# Minibinder mutations at the DNA-binding domain of a methyltransferase

The target was the methylated-DNA-[protein]-cysteine S-methyltransferase DNA binding domain-containing protein from Actinomycetes.

Target sequence: MREIPAYAERVLDLVERIPPGRVMSYGDVAEYLGEGGPRQVGRVLATWGGGVPWWRVIRTDGTPPPGHESECLRRWREEGTPVAGVRAQMRTARWDGTPL

Starting minibinder sequence: MLEDKTPEELLKIFKELLKQAAEILKEMKKRGYSKESRRRRVRMVARYVKNFERDLKNREDLASVVEGFKKFVREQRESLQ

This is the structural model for those sequences.
């Protein structure tokens, strides 16, 4: 049986706070927390992220996670996330971590 | 994606998730996991329930199931104060 690490909880807490219509890159999450890197953030979301708005954490180029393209586009559209083609527009949609 | 599943499929999925959560929490207590570790597990379950409720906001036929999940989460949180 696998414990949820304290690090994973910090990632999940932050991702839950990303407002609709905004995104962070995996690297943005790691930088905000001051711990880990984009790979570790991705592993947390893949393992424990099903209950948070994981579609708001994206690659810097704005591409959706493989295998989740249609769901990401649907969620982004519903939330008013700036999109060009099949990519979220990171430059305009990026959340700076400031609480609302 | 929850929107492409029948009510019966959704109910089965969420009942199985709740059963797994209850089994995990019971086993964690039996093995002496800390209250903090068990609280993290409860928070994960609560996140799933919150997302389920949001995705099914217009599904009154599932309201009692969602309330049962919320009651389970509340009871687990209270036991871990």
């Amino acid at each position: 049986m696998r414990e949820i690490p304290a690090y994973a909880e910090r990632v999940l807490d932050l991702v839950e706070r990303i407002p609709p219509g905004r995104v962070m890159s995996y690297g943005d999450v790691a930088e905000y927390l001051g711990e880990g890197g984009p790979r570790q953030v991705g592993r947390v979301l893949a393992t424990w992220g099903g209950g948070v708005p994981w579609w708001r954490v994206i690659r810097t180029d704005g591409t959706p996670p493989p295998g989740h393209e249609s769901e990401c586009l649907r969620r982004w559209r519903e939330e008013g996330t700036p999109v060009a083609g099949v990519r979220a527009q990171m430059r305009t949609a990026r959340w700076d971590g400031t609480p609302l | 994606m929850l929107e492409d599943k029948t009510p019966e499929e959704l109910l089965k999925i969420f009942k199985e998730l709740l059963k797994q959560a209850a089994e995990i929490l019971k086993e964690m207590k039996k093995r002496g996991y800390s209250k903090e570790s068990r609280r993290r597990r409860v928070r994960m379950v609560a996140r799933y329930v919150k997302n389920f409720e949001r995705d099914l906001k217009n599904r009154e036929d599932l309201a009692s199931v969602v309330e049962g999940f919320k009651k389970f989460v509340r009871e687990q949180r209270e036991s871990l104060q």

However plausible, all structures and binding effects described here were computed rather than measured.

Candidate 1. All told, the R43K/Y48L variant was predicted to bind more weakly than the starting design, the initial running best. On binder helix 2, R43 had formed salt bridges with target E9 and D13, while Y48 had covered target G50 and G51. The variant could not be placed reliably, and neither mutation could be blamed alone.

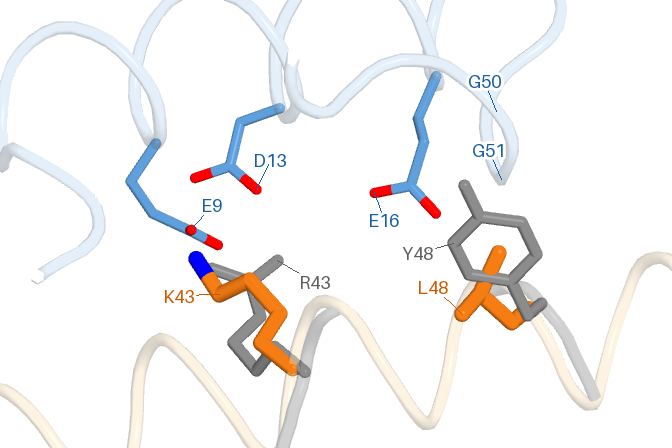
R43K/Y48L overlaid on the earlier pose, with old side chains gray, new ones orange and target residues, including E9, D13, G50 and G51, blue. Only one of the repeated predictions is pictured each time, with dashes for its possible hydrogen bonds; the discussion ignores those that don't recur across predictions.

Candidate 2. Upon R41P/R43H, the complex was expected to form less readily. Binder R41 had hydrogen-bonded to the backbone of target R2 and touched target I4. No dependable pose emerged, but proline may have distorted helix 2, and a mostly neutral histidine would poorly replace R43 opposite the target's acids.

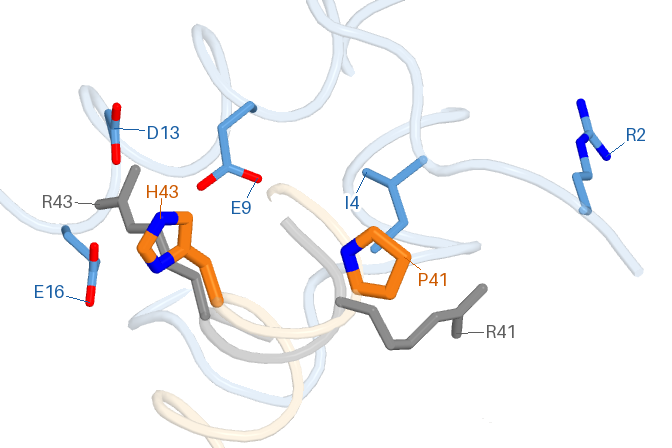
R41P/R43H overlaid on the earlier pose, near target R2, I4, E9 and D13.

Candidate 3. Predicted binding by the S37R/R40W variant trailed that of the running best. On binder helix 2, S37 had hydrogen-bonded to target E3, and R40 to the backbone of target I4. Bulkier replacements may have crowded this stretch, although the variant's placement was uncertain.

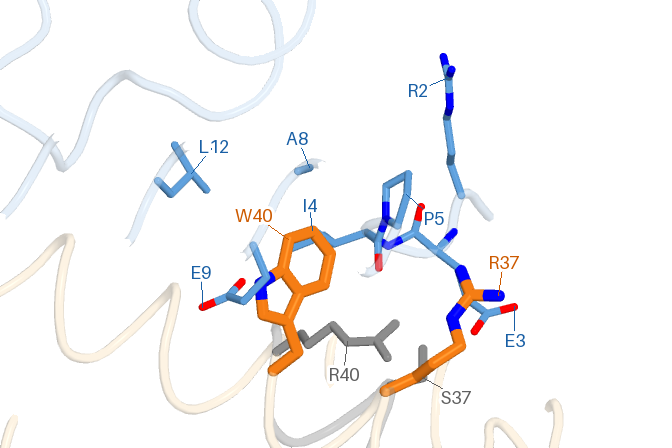
S37R/R40W overlaid on the earlier pose, near target E3, I4 and E9.

Candidate 4. Carrying R40V/D55E, the binder was probably weaker than the running best, as modelled. Valine's side chain could not reproduce the hydrogen bond from binder R40, while glutamate retained the charge that had paired binder D55 with target R75. Chemistry thus cast more suspicion on R40V, without a trustworthy pose to confirm it.

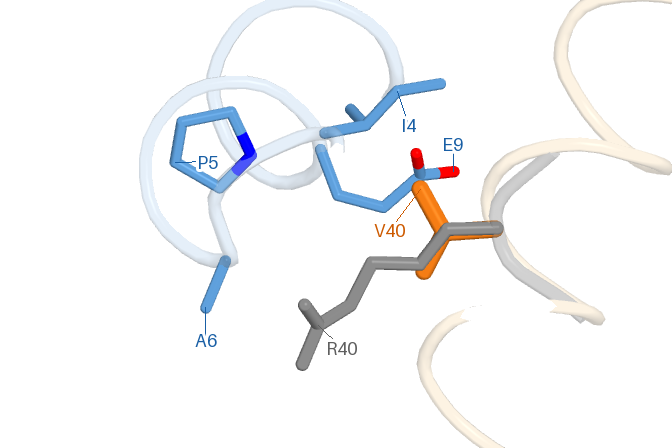
R40V overlaid on the earlier pose, near target I4, P5, A6 and E9.

Candidate 5. Overall, the M1E/Y33K variant bound more weakly in the prediction. In the binder's loops, M1 had touched target E71, and Y33 had rested against target E3 while hydrogen-bonding to the backbone of target M1. The new geometry was too uncertain to explain the loss.

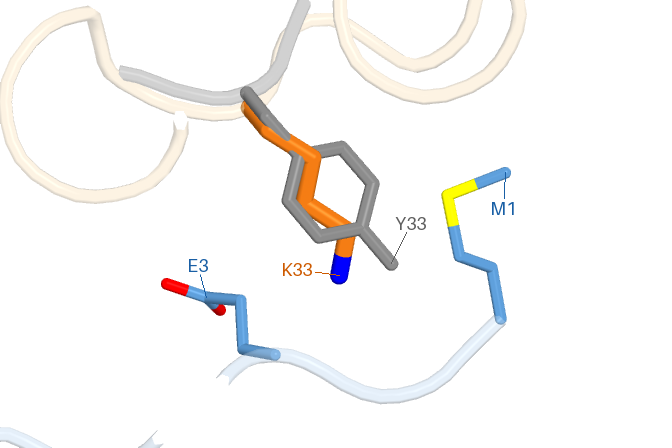
Y33K overlaid on the earlier pose, near target M1 and E3.

Candidate 6. Upon K50R/N51M, the modelled complex formed far more readily. On binder helix 2, K50 had lacked a steady partner, whereas R50 formed a salt bridge with target E16. Binder N51 had touched only target G51; methionine also reached target V52, P53 and W55, a nonpolar patch suited to its flexible, hydrophobic side chain. Either gain could have mattered, and both mutations entered the running best.

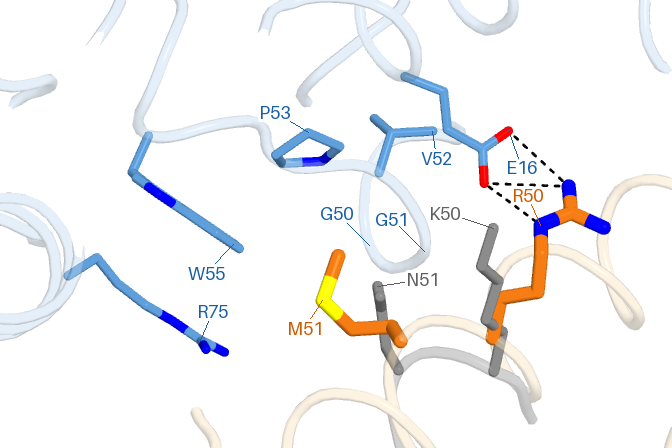
K50R/N51M with target E16, G51, V52, P53 and W55.

Candidate 7. Computed binding by the I24L/M44L variant surpassed that of the running best. On binder helix 1, position 24 still touched target M1. On helix 2, L44 kept methionine's contact with target I4 and added target W48, suggesting a better hydrophobic fit. Binder Y33 also settled against target M1. Both mutations were carried forward.

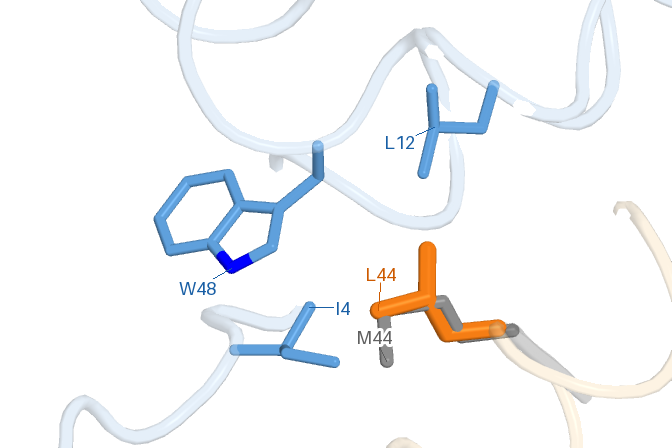
M44L with target I4, L12 and W48.

Candidate 8. Carrying R41Q/F69L, the binder was expected to be stronger than the running best. Binder Q41 retained arginine's hydrogen bond to the backbone of target R2, bonded to that of I4 as well and lay against target E3. An amide, both donor and acceptor, plausibly suited this exposed backbone. Position 69, on binder helix 3, had no lasting target contact before or after, while helix 1 rearranged its contacts along the target's N-terminus. Both mutations were kept.

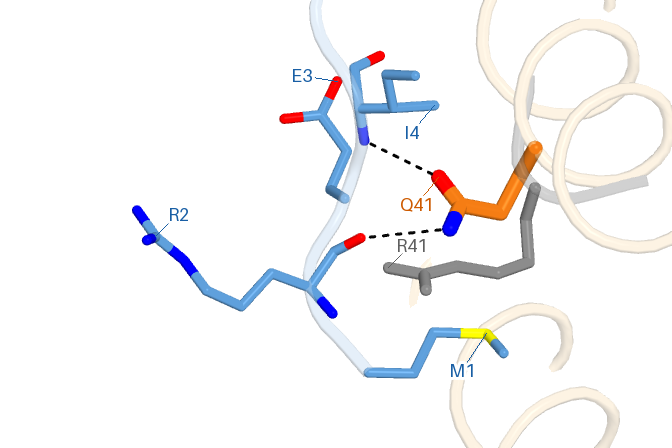
R41Q with target M1, R2, E3 and I4.

Candidate 9. All told, the L44P/V45I variant was predicted to bind far more weakly. Binder L44 had nestled against target I4 and W48, and binder V45 against target M1. Proline within helix 2 was the likelier culprit, although no reliable structure supported that inference.

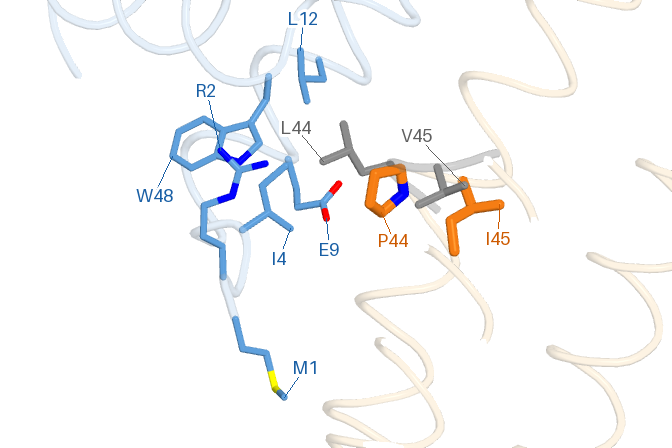
L44P/V45I with target M1, I4 and W48.

Candidate 10. Upon R43K/R47L, the complex was computed to form far less readily. Binder R43 had paired with target E9, while binder R47 had bridged to target D13 and E16 and touched L12 and G51. The pose was unresolved, but leucine removed a positive charge facing an acidic helix, a likely cost.

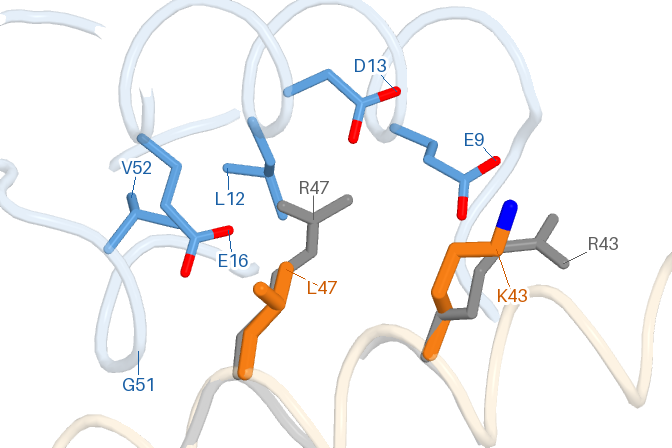
R43K/R47L overlaid on the earlier pose, near target E9, L12, D13 and E16.

Candidate 11. Predicted binding by the Q41N/R47K variant fell far behind that of the running best. The binder kept an amide at 41 and a positive charge at 47, but on shorter side chains. These may have failed to reach the target's N-terminal backbone and its D13 and E16, respectively; no pose was firm enough to tell.

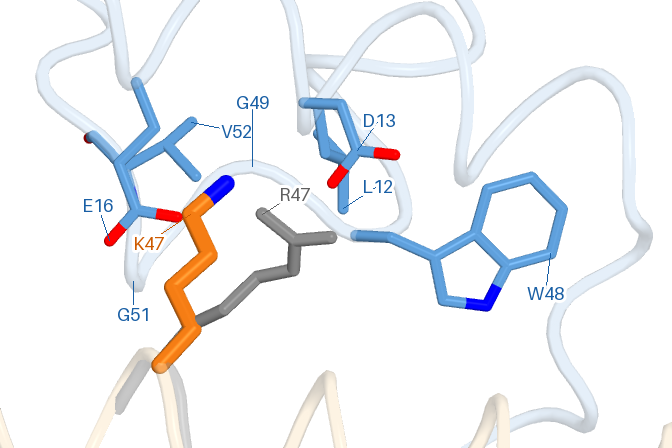
R47K overlaid on the earlier pose, near target L12, D13, E16 and G51.

Candidate 12. With L44V/R50K, the binder was modelled as far weaker than the running best. Binder V44 still touched target I4 and W48, but K50 lost the salt bridge to target E16. Binder R40 also let go of target I4 and P5. A new hydrogen bond from binder Y48 to the backbone of target G50 apparently did not compensate.

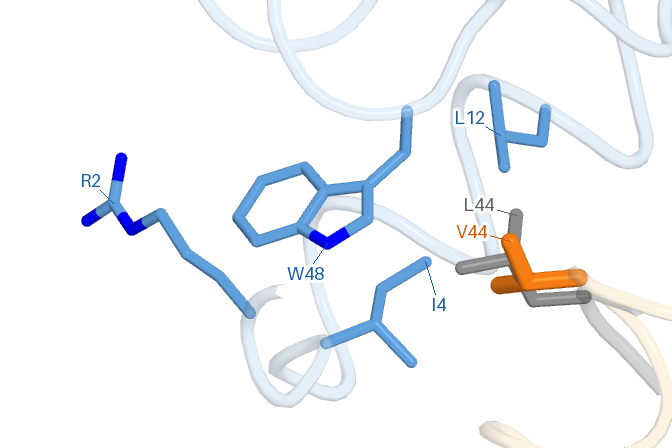
L44V with target R2, I4, L12 and W48.

Candidate 13. On balance, the R40V/Y48V variant bound far more weakly in the prediction. Binder R40 had stretched along target I4, P5 and A6, hydrogen-bonding to the I4 backbone and pairing with target E9; binder Y48 had covered target G50 and G51. The variant found no convincing placement. Valine, short and poorly suited to helices, could have hurt at either site.

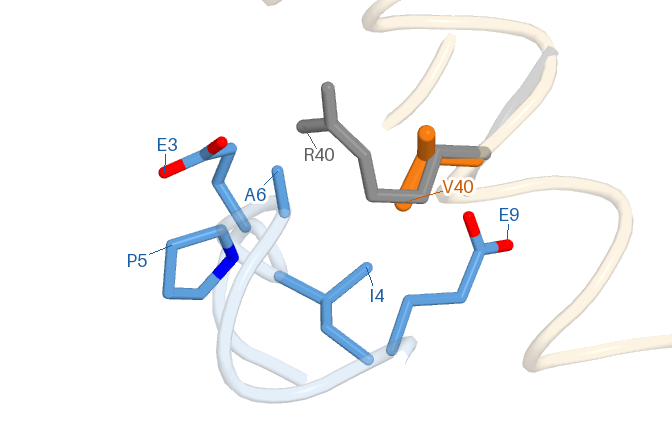
R40V overlaid on the earlier pose, near target I4, P5, A6 and E9.

Candidate 14. Upon R40H/M51E, the complex was expected to form far less readily. The binder adopted a different pose, with H40 against target I4 and W48 and E51 paired with target R75. That salt bridge seemed a poor exchange for arginine's polar contacts and methionine's hydrophobic fit.

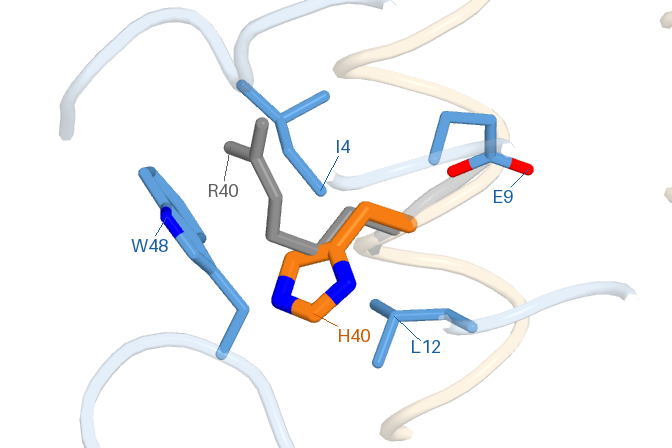
R40H near target I4, E9 and W48, with the old binder overlaid on the new pose.

Candidate 15. Computed binding by the Q20E/Y48L variant resembled that of the running best. On binder helix 1, Q20 had only grazed target M1, whereas E20 hydrogen-bonded to its backbone. Binder L48 covered target G50 and G51 as tyrosine had, suggesting that the ring was dispensable, unless opposing effects cancelled. Neither mutation was kept.

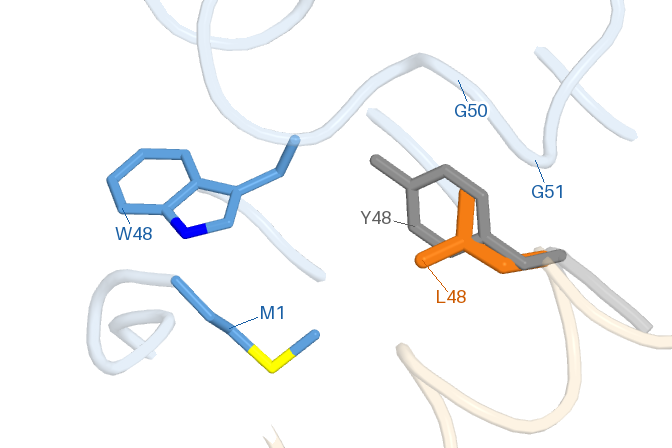
Y48L with target M1, W48, G50 and G51.

Candidate 16. Carrying Y33W/D55E, the binder was predicted to be weaker than the running best. Binder E55 preserved the salt bridge to target R75. Binder W33 added target M1 and R2 to tyrosine's contact with target E3, and binder S37 regained its hydrogen bond to that glutamate. However, binder A21, L24 and M28 lost contacts with the same segment, so the larger ring may have competed with helix 1.

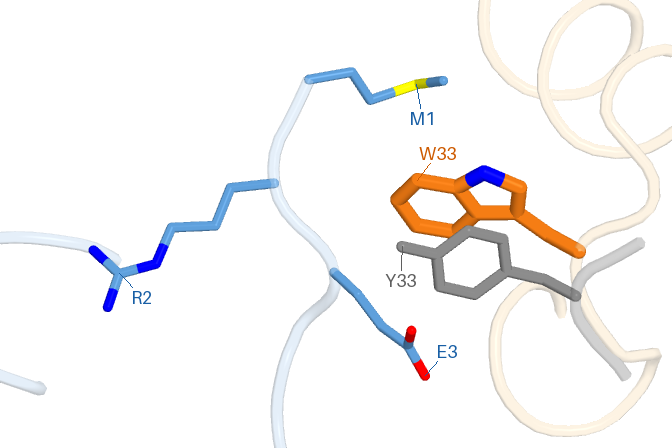
Y33W with target M1, R2 and E3.

Candidate 17. Altogether, the R40L/M51N variant was computed to bind far more weakly. Binder L40 still touched target A6 and E9 but lacked arginine's hydrogen bond and salt bridge. Binder N51 traded the nonpolar patch for a hydrogen bond to the backbone of target G50, and binder E3 lost its salt bridge with target R74. Any of these losses could have contributed.

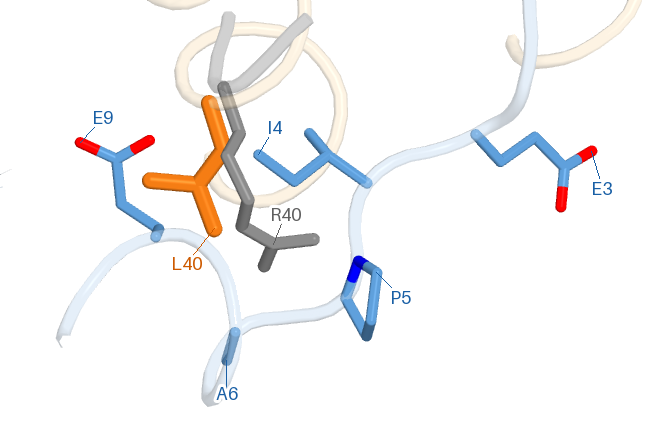
R40L with target I4, P5, A6 and E9.

Candidate 18. Upon R47K/Y48T, the modelled complex formed far less readily. Lysine may have been unable to span target D13 and E16 as arginine's broad guanidinium group had, and threonine offered less surface to target G50 and G51. Without a settled pose, both explanations remained tentative.

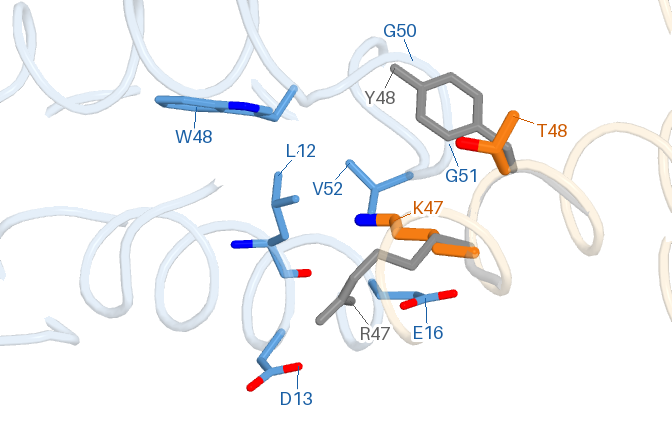
R47K/Y48T overlaid on the earlier pose, near target D13, E16, G50 and G51.

The best design overall was candidate 8, which carried I24L/R41Q/M44L/K50R/N51M/F69L. It was predicted to bind far more strongly than the starting design, through a confidently modelled interface.

Final sequence: MLEDKTPEELLKIFKELLKQAAELLKEMKKRGYSKESRRRQVRLVARYVRMFERDLKNREDLASVVEGLKKFVREQRESLQ

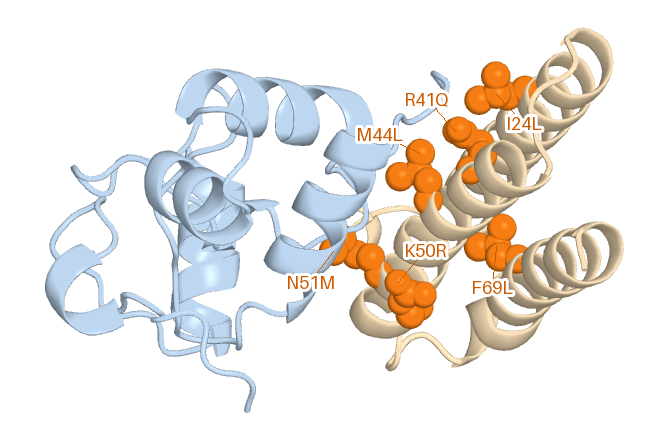
The final complex, with the target pale blue, the binder pale orange and side chains changed from the start as orange spheres.

For this target, the predictions favored an interface carried by binder helix 2. Arginines at binder positions 40, 43, 47 and 50 met the acidic stripe of target E9, D13 and E16, while binder R40 and Q41 hydrogen-bonded to the target's N-terminal backbone. Hydrophobic side chains completed the fit: leucine at 44 against target I4 and W48, and methionine at 51 against target V52, P53 and W55. Binder position 48 appeared to accept tyrosine or leucine. At the edges, binder A21, L24, M28 and Y33 cradled the target's N-terminus, and binder E3 and D55 paired with target R74 and R75.

The predictions disfavored variants that put proline in helix 2, replaced those arginines even with lysine, shortened Q41 or L44, made position 51 polar or put tryptophan at 33. Because the mutations came in pairs, each single-position preference remained an inference.